Side-chain choices in a minibinder against an ABC transporter ATP-binding protein

A surface that mixes nonpolar and charged groups poses a chemical problem: a binder must cover hydrocarbon without crowding it, while leaving polar atoms either in water or with a partner. The target here, an ABC transporter ATP-binding protein from Coriobacteriia, presents such a surface, built mostly from helices and loops.

Target sequence: MHIIDVSELTFGYTADPVLRGIDFCVEKGEACCITGENGSGKSTLLKVLLGELKGFKGKVELFGTPIDKLTDLTRIGYVPQASVMDKVAFPTTCCEMVCLGLYNDFGFIKVPRKKHIQKASTALKQMGLSTYINVPFNELSGGLQQRVMITRALINNPQLLILDEPTAGVDNDSKISFLDTLERIRKERDITTLLVSHELELVCRHVSFDATYKIDAGRMNRA

The binder has 63 residues and meets the target with two helices and their connecting loop.

Starting binder sequence: MKKLSPKERKERLFEAFVKKEEIFKILKKILSSIGLMNSEELVKLMKEAYDIYAEIQEILRNS

This is the structural model for those sequences.
């Protein structure tokens, strides 16, 4: 069964397409890496897969369901690029950040309840972040912030994990530690994984990808 | 000198709770597409959240 199934995906913000007939699929439990330069279409592809863009041509299905009919995106865990997390300047605690992964379970009033706080605290402990649970997220190093973000992405037990440049802007020891943790978790939980990175050699050394692709000028090929 | 009744204090704490919900809604929107959102939209959302946070701190300081 395909977790991601994309055929002939074409999209442009103008008459000039950014994505030009993209084809790829990812099976349950597989890990896939996509590389490419800035301006190649990586961000646009991610926006389509995260349900942020409409008006594309072709087939885009997640979990056997067309993306435009998929109503529950909690089945997808998203880990953003570490460098953009520096722009989150709120004194929000790490526990509160992880609780946001449970947002759809908050109920009518969108504030975490005791059960969400307990679940987030437990998840942070399991990720080696016990001493940071009540620490403001913005006070953490980029490497620790990335661990909090993967904790948030995993807390709702997603079927698909999408990581956007997870090693960019992170010190070398933290990159390696993160990738080793990712490899262990994805295999232990059998999580389908899509990783976007420009550091292909590094990520391939630590994560066993079943397929590697390159986007160039909106077209995707095996790398 | 201003001294709040128990009813007035409860009303301020409830106001702070409602504003906290607003912050969580904004944070959810930001985190759903951070890194994919344009810079102007991110700055706008961050400013909204910060202004609400400052309001909460003022409410709690006067309780």

All structures and binding effects are computed rather than measured, and may be mistaken. Each variant is made from, and compared with, the reference: the best binder so far, initially the starting sequence. Mutations are always in the binder and are carried forward only when a variant becomes the reference.

Variant 1. The mutation p.Leu42Asp replaces a leucine in the second helix that rests against target Lys87. This form of the binder is predicted to grip the target far less tightly. No reliable bound arrangement emerges, so new contacts cannot be assigned. Although aspartate could in principle pair with lysine, the leucine probably serves better by covering the hydrocarbon stem of that side chain and supporting its own helix.

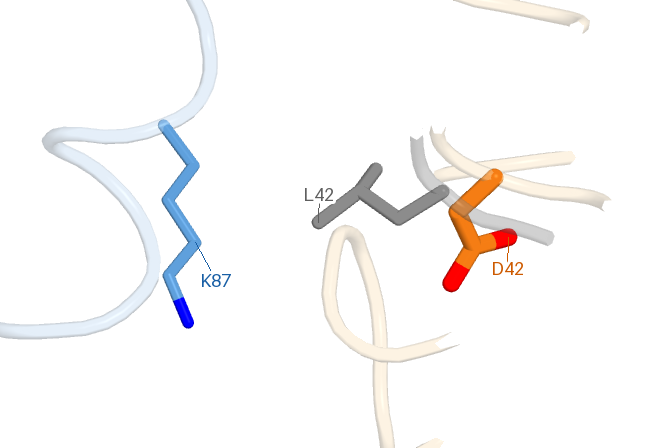
The p.Leu42Asp variant laid onto the reference pose near target Lys87, with the old side chain gray, the new one orange and target residues blue. Each close-up shows one of several predicted models, with close polar atoms joined by dashes; the description keeps to bonds found in a majority of the models.

Variant 2. The mutations p.Phe24Trp and p.Lys25Tyr alter the first helix, where Phe24 touches target Glu96, Leu100 and Pro112, and Lys25 touches target Lys110. Together they are predicted to disfavor binding. Tyr25 hydrogen-bonds to target Glu96 and meets Val111 and Pro112, but Trp24 finds no stable partner, and binder Glu21, Leu27 and Leu42 lose contacts. The larger rings may shift the binder, though neither can be blamed alone.

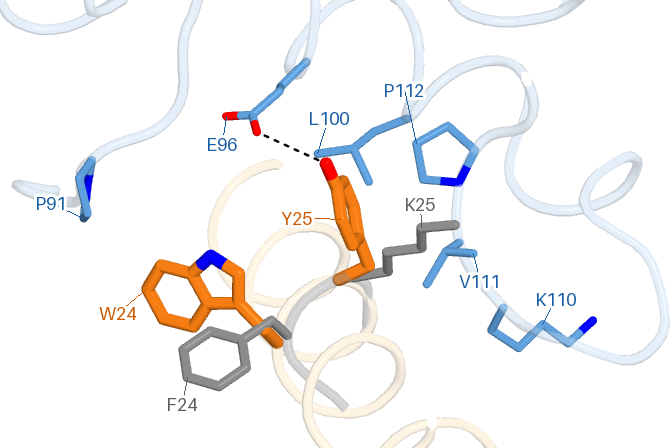
Mutations p.Phe24Trp and p.Lys25Tyr near target Glu96, Leu100, Lys110 and Pro112, with the old binder laid onto the new pose.

Variant 3. The mutation p.Glu21Ala shortens a first-helix residue that lies against target Ile109, Lys110 and Val111 and hydrogen-bonds to the Lys110 backbone. Versus the reference, it is predicted to bind better, and it becomes the new reference. Ala21 still touches Ile109 and Lys110. Binder Lys25 loses its contact, while binder Phe14, Leu31 and Ser33 gain target Ile109, Met85 and Glu52, respectively. A small, uncharged residue plausibly lets the helix settle against this target loop.

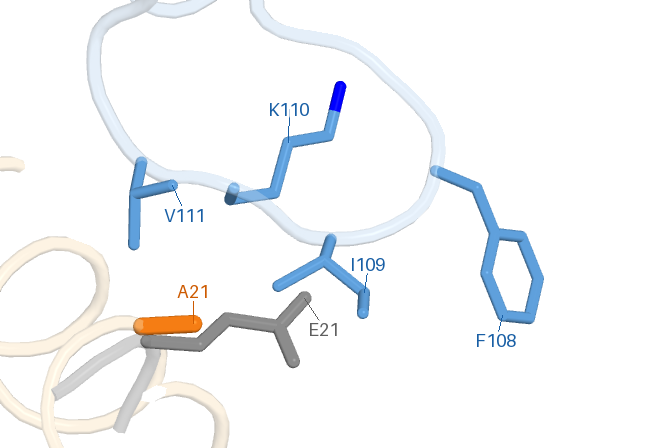
Mutation p.Glu21Ala beside target Phe108, Ile109, Lys110 and Val111.

Variant 4. The mutation p.Ala21Trp replaces the alanine now touching target Ile109 and Lys110. The tryptophan form is expected to hold the target far less tightly. Its ring reaches target Glu96, Phe106, Val111 and Pro112, but binder Phe14 leaves target Ile109 and binder Phe24 leaves target Val111. Bulk here seems to win contacts at its neighbors' expense.

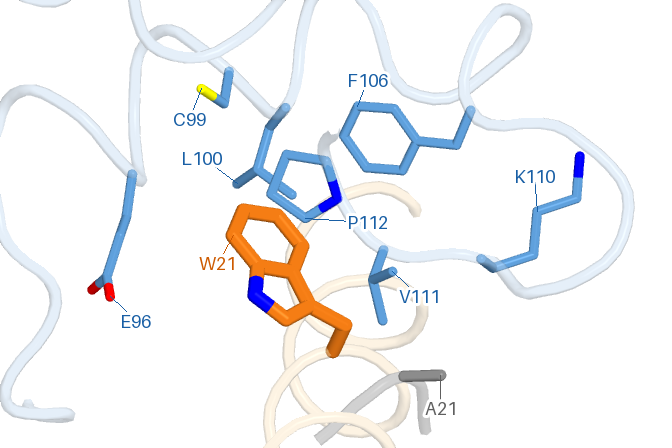
Mutation p.Ala21Trp among target Glu96, Phe106, Val111 and Pro112.

Variant 5. The mutation p.Leu31Val trims a first-helix side chain lodged among target Met85, Met97, Leu100 and Arg152. Its predicted influence on binding is roughly neutral, and the reference stands. Valine trades Met85 for target Met149 and keeps the other partners, suggesting that this largely nonpolar pocket accepts more than one hydrophobic shape.

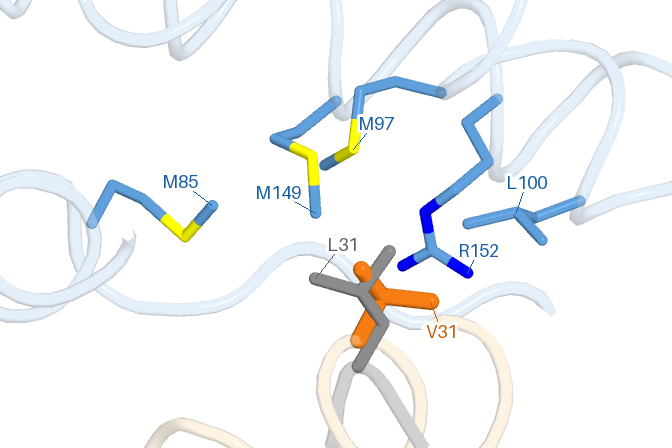
Mutation p.Leu31Val with target Met85, Met97, Leu100, Met149 and Arg152.

Variant 6. The mutation p.Ala49Met lengthens a second-helix residue that sits against target Phe90. Versus the reference, it is computed to bind far worse. The binder can no longer be placed with confidence. A likely explanation is that the space beside the phenyl ring suits a methyl group and leaves little room for more.

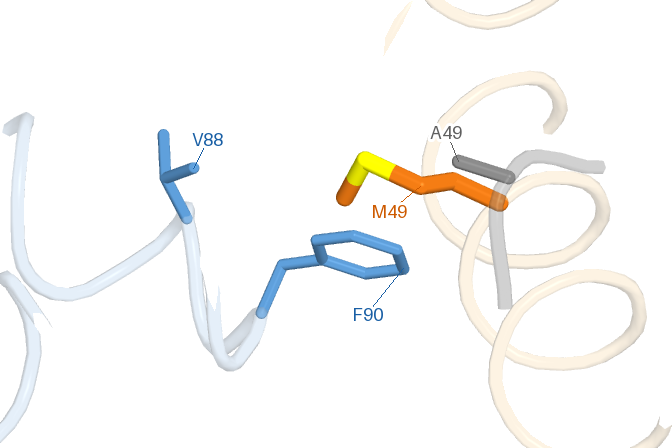
The p.Ala49Met variant laid onto the reference pose near target Val88 and Phe90.

Variant 7. The mutations p.Phe14His and p.Ile23Val change first-helix residues that touch target Ile109 and Phe90, respectively. This form is predicted to grip about as tightly as the reference and is not retained. His14 has no persistent contact, Val23 still meets Phe90, and binder Leu31 loses target Met85. The contact made by Phe14 therefore appears dispensable, at least in this pairing.

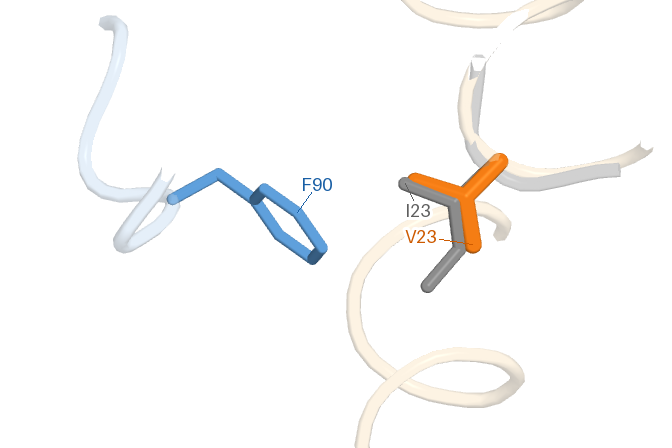
Mutation p.Ile23Val beside target Phe90.

Variant 8. The mutation p.Lys20Arg exchanges a first-helix residue that forms a salt bridge with target Glu96. The modelled effect on binding is essentially neutral, so lysine stays. Arginine preserves the bridge and also lies against target Val111. Either positive side chain seems adequate here.

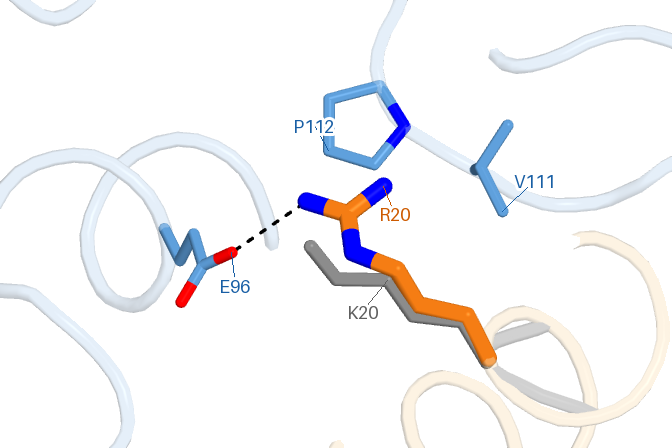
Mutation p.Lys20Arg near target Glu96, Val111 and Pro112.

Variant 9. The mutation p.Lys28Ile replaces a first-helix lysine lying against target Tyr103. Compared with the reference, it is predicted to bind far worse. Isoleucine keeps Tyr103 and adds target Leu100, which binder Leu31 loses. Binder Ser33 parts from target Glu52, and binder Ile34 gains other neighbors but loses its backbone hydrogen bond to target Tyr78. The branched side chain may displace the helix end and the adjoining loop.

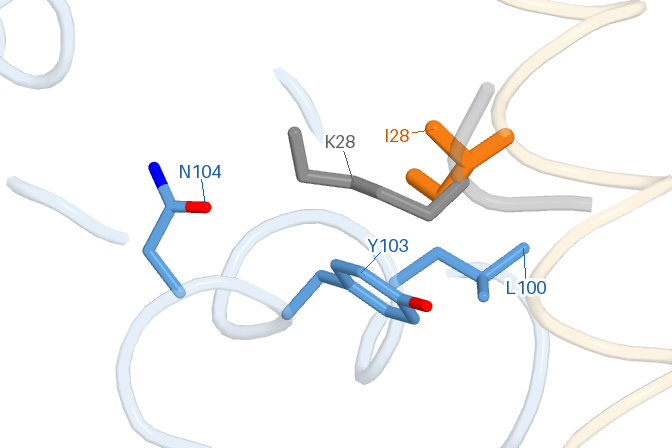
Mutation p.Lys28Ile beside target Leu100, Tyr103 and Asn104.

Variant 10. The mutation p.Ile23Trp puts a large ring where isoleucine touches target Phe90. The resulting binder is expected to grip about as tightly, leaving the reference unchanged. Trp23 meets both Phe90 and target Glu96, while binder Tyr53 loses Phe90 and other contacts shift. Since valine is also tolerated, position 23 probably has room to spare.

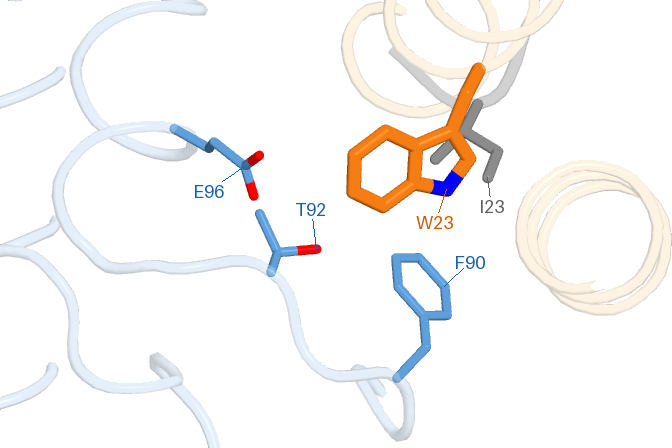
Mutation p.Ile23Trp near target Phe90, Thr92 and Glu96.

Variant 11. The mutation p.Leu31Gln introduces an amide where leucine contacts target Met85, Met97, Leu100 and Arg152. It is predicted to disfavor binding strongly. Glutamine keeps Leu100 and hydrogen-bonds to Arg152, but leaves the methionines. The new bond probably cannot repay the cost of stripping water from an amide and giving up nonpolar packing.

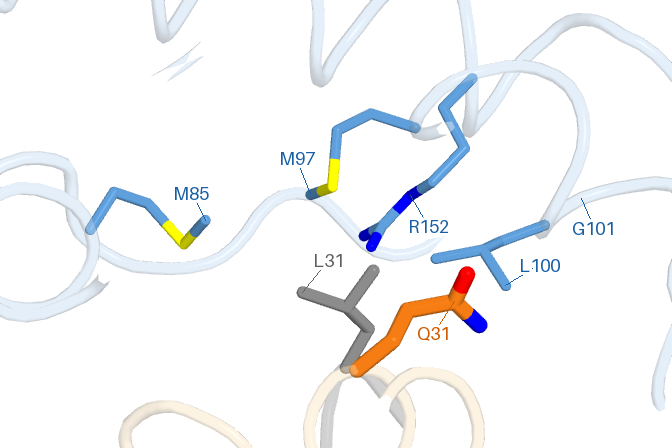
Mutation p.Leu31Gln among target Met85, Met97, Leu100 and Arg152.

Variant 12. The mutation p.Tyr50Ile replaces a second-helix ring that only grazes target Ala89 and Phe90. Versus the reference, it is computed to bind about equally well, and tyrosine stays. Isoleucine merely brushes Phe90, so there seems to be little to gain or lose in this arrangement.

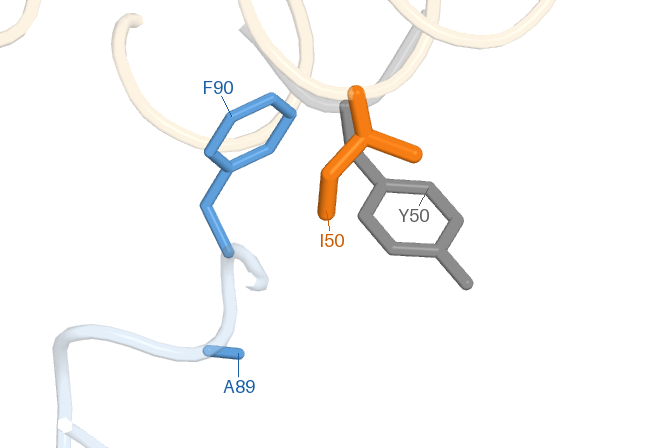
Mutation p.Tyr50Ile beside target Ala89 and Phe90.

Variant 13. The mutation p.Leu31Tyr places an aromatic ring where leucine meets target Met85, Met97, Leu100 and Arg152. The tyrosine form is predicted to grip more tightly and becomes the reference. Tyr31 contacts target Val88, Met97, Leu100 and Met149, and its backbone hydrogen-bonds to target Arg152. Taken with valine and glutamine, this suggests that the pocket needs nonpolar surface and that a broad ring fills it more fully.

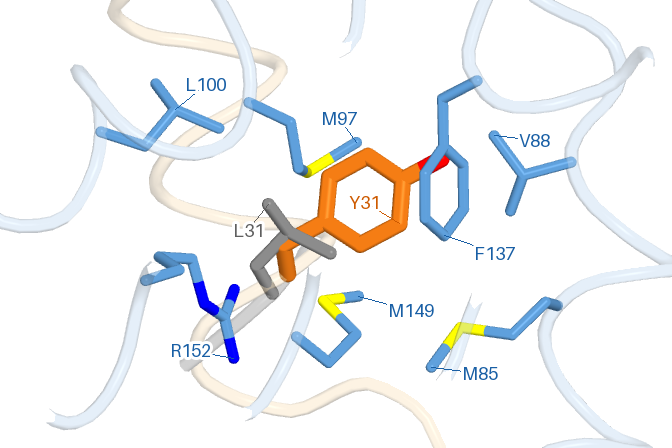
Mutation p.Leu31Tyr among target Val88, Met97, Leu100, Met149 and Arg152.

Variant 14. The mutations p.Phe24Tyr and p.Tyr53Met alter both helices: Phe24 touches target Glu96, Leu100 and Pro112, and Tyr53 touches target Phe90 and Pro91. Their joint influence on predicted binding is about neutral, and neither is kept. Tyr24 hydrogen-bonds to Glu96 and trades Leu100 for target Val111, while Met53 retains its predecessor's partners. Both may be adequate substitutes, although opposing effects could also cancel.

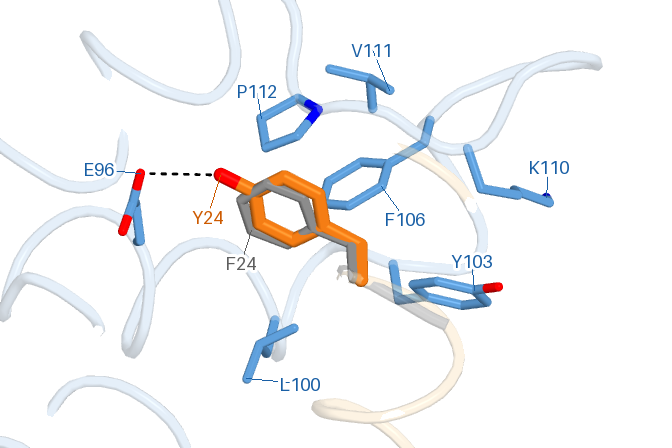
Mutation p.Phe24Tyr near target Glu96, Leu100, Val111 and Pro112.

Variant 15. The mutations p.Ala21Gly and p.Ser39Glu replace an alanine touching target Ile109 and Lys110 and a second-helix serine with no lasting target contact. Versus the reference, the pair is predicted to bind better, and this variant takes its place. Gly21 only skims the target loop, while Glu39 forms a salt bridge with target Lys87. The charge pair is a plausible source of the gain, as is extra clearance at position 21, but no variant separates them.

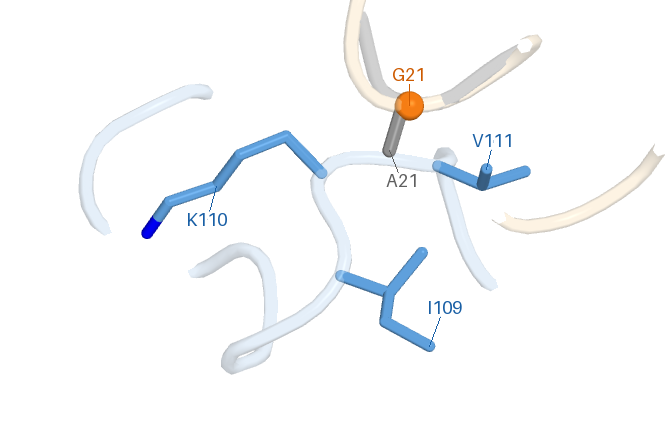
Mutation p.Ala21Gly beside target Ile109, Lys110 and Val111.

Variant 16. The mutations p.Lys28Met and p.Ala49Lys change the residues resting on target Tyr103 and Phe90, respectively. This form is expected to grip far less tightly. Both new side chains keep those partners, and binder Tyr31 loses target Met149 amid gains elsewhere, so the contacts do not readily explain so large a drop. Each position has proved sensitive on its own, and either mutation could be responsible.

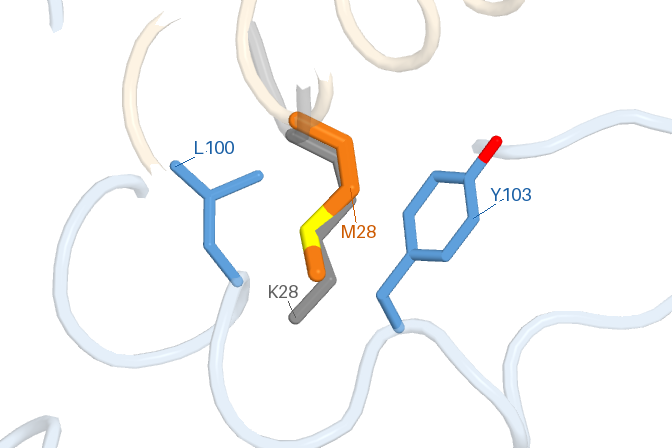
Mutation p.Lys28Met beside target Leu100 and Tyr103.

Variant 17. The mutation p.Leu27Pro replaces a first-helix leucine that spans target Phe90 and Leu100. It is predicted to disfavor binding strongly, and the reference stands. No dependable complex is obtained. Proline lacks the backbone amide hydrogen that a helix uses, so it probably distorts the helix as well as removing the leucine's packing.

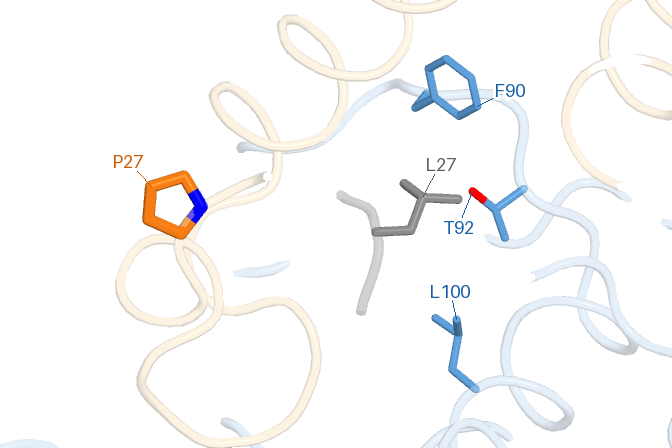
The p.Leu27Pro variant laid onto the reference pose near target Phe90, Thr92 and Leu100.

The best design overall is variant 15, which differs from the start by p.Glu21Gly, p.Leu31Tyr and p.Ser39Glu. It is predicted to bind far better than the starting binder, with a confidently modelled interface.

Final binder sequence: MKKLSPKERKERLFEAFVKKGEIFKILKKIYSSIGLMNEEELVKLMKEAYDIYAEIQEILRNS

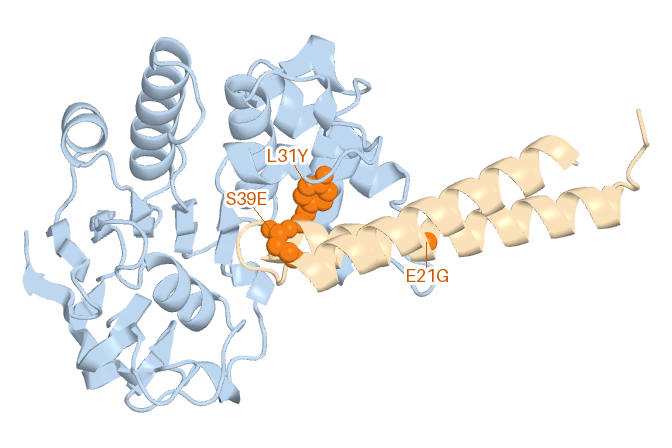
The whole final complex, with the target pale blue, the binder pale orange and side chains that differ from the start as orange spheres.

Against this target, the predictions favor a nonpolar center on intact helices. Binder position 31 does best with tyrosine among target Val88, Met97, Leu100 and Met149, while binder Leu27 and the small Ala49 cover target Phe90. Position 21 favors alanine or glycine against the target loop around Ile109. Target Lys87 is best met by binder Leu42 for packing and, as far as a paired mutation can show, Glu39 for charge. Lysine is preferred at binder position 28 beside target Tyr103, and phenylalanine or perhaps tyrosine at 24. Binder Phe17, Ile34, Leu36 and Met46 also line the interface, although no variant tests them.

Binder positions 14, 20, 23, 50 and 53 appear tolerant of the replacements tried. What the predictions discourage is bulk at 21 or 49, a polar amide at 31, aspartate at 42, isoleucine at 28 and proline at 27. An added contact is no guarantee of better predicted binding when it disturbs the packing around it.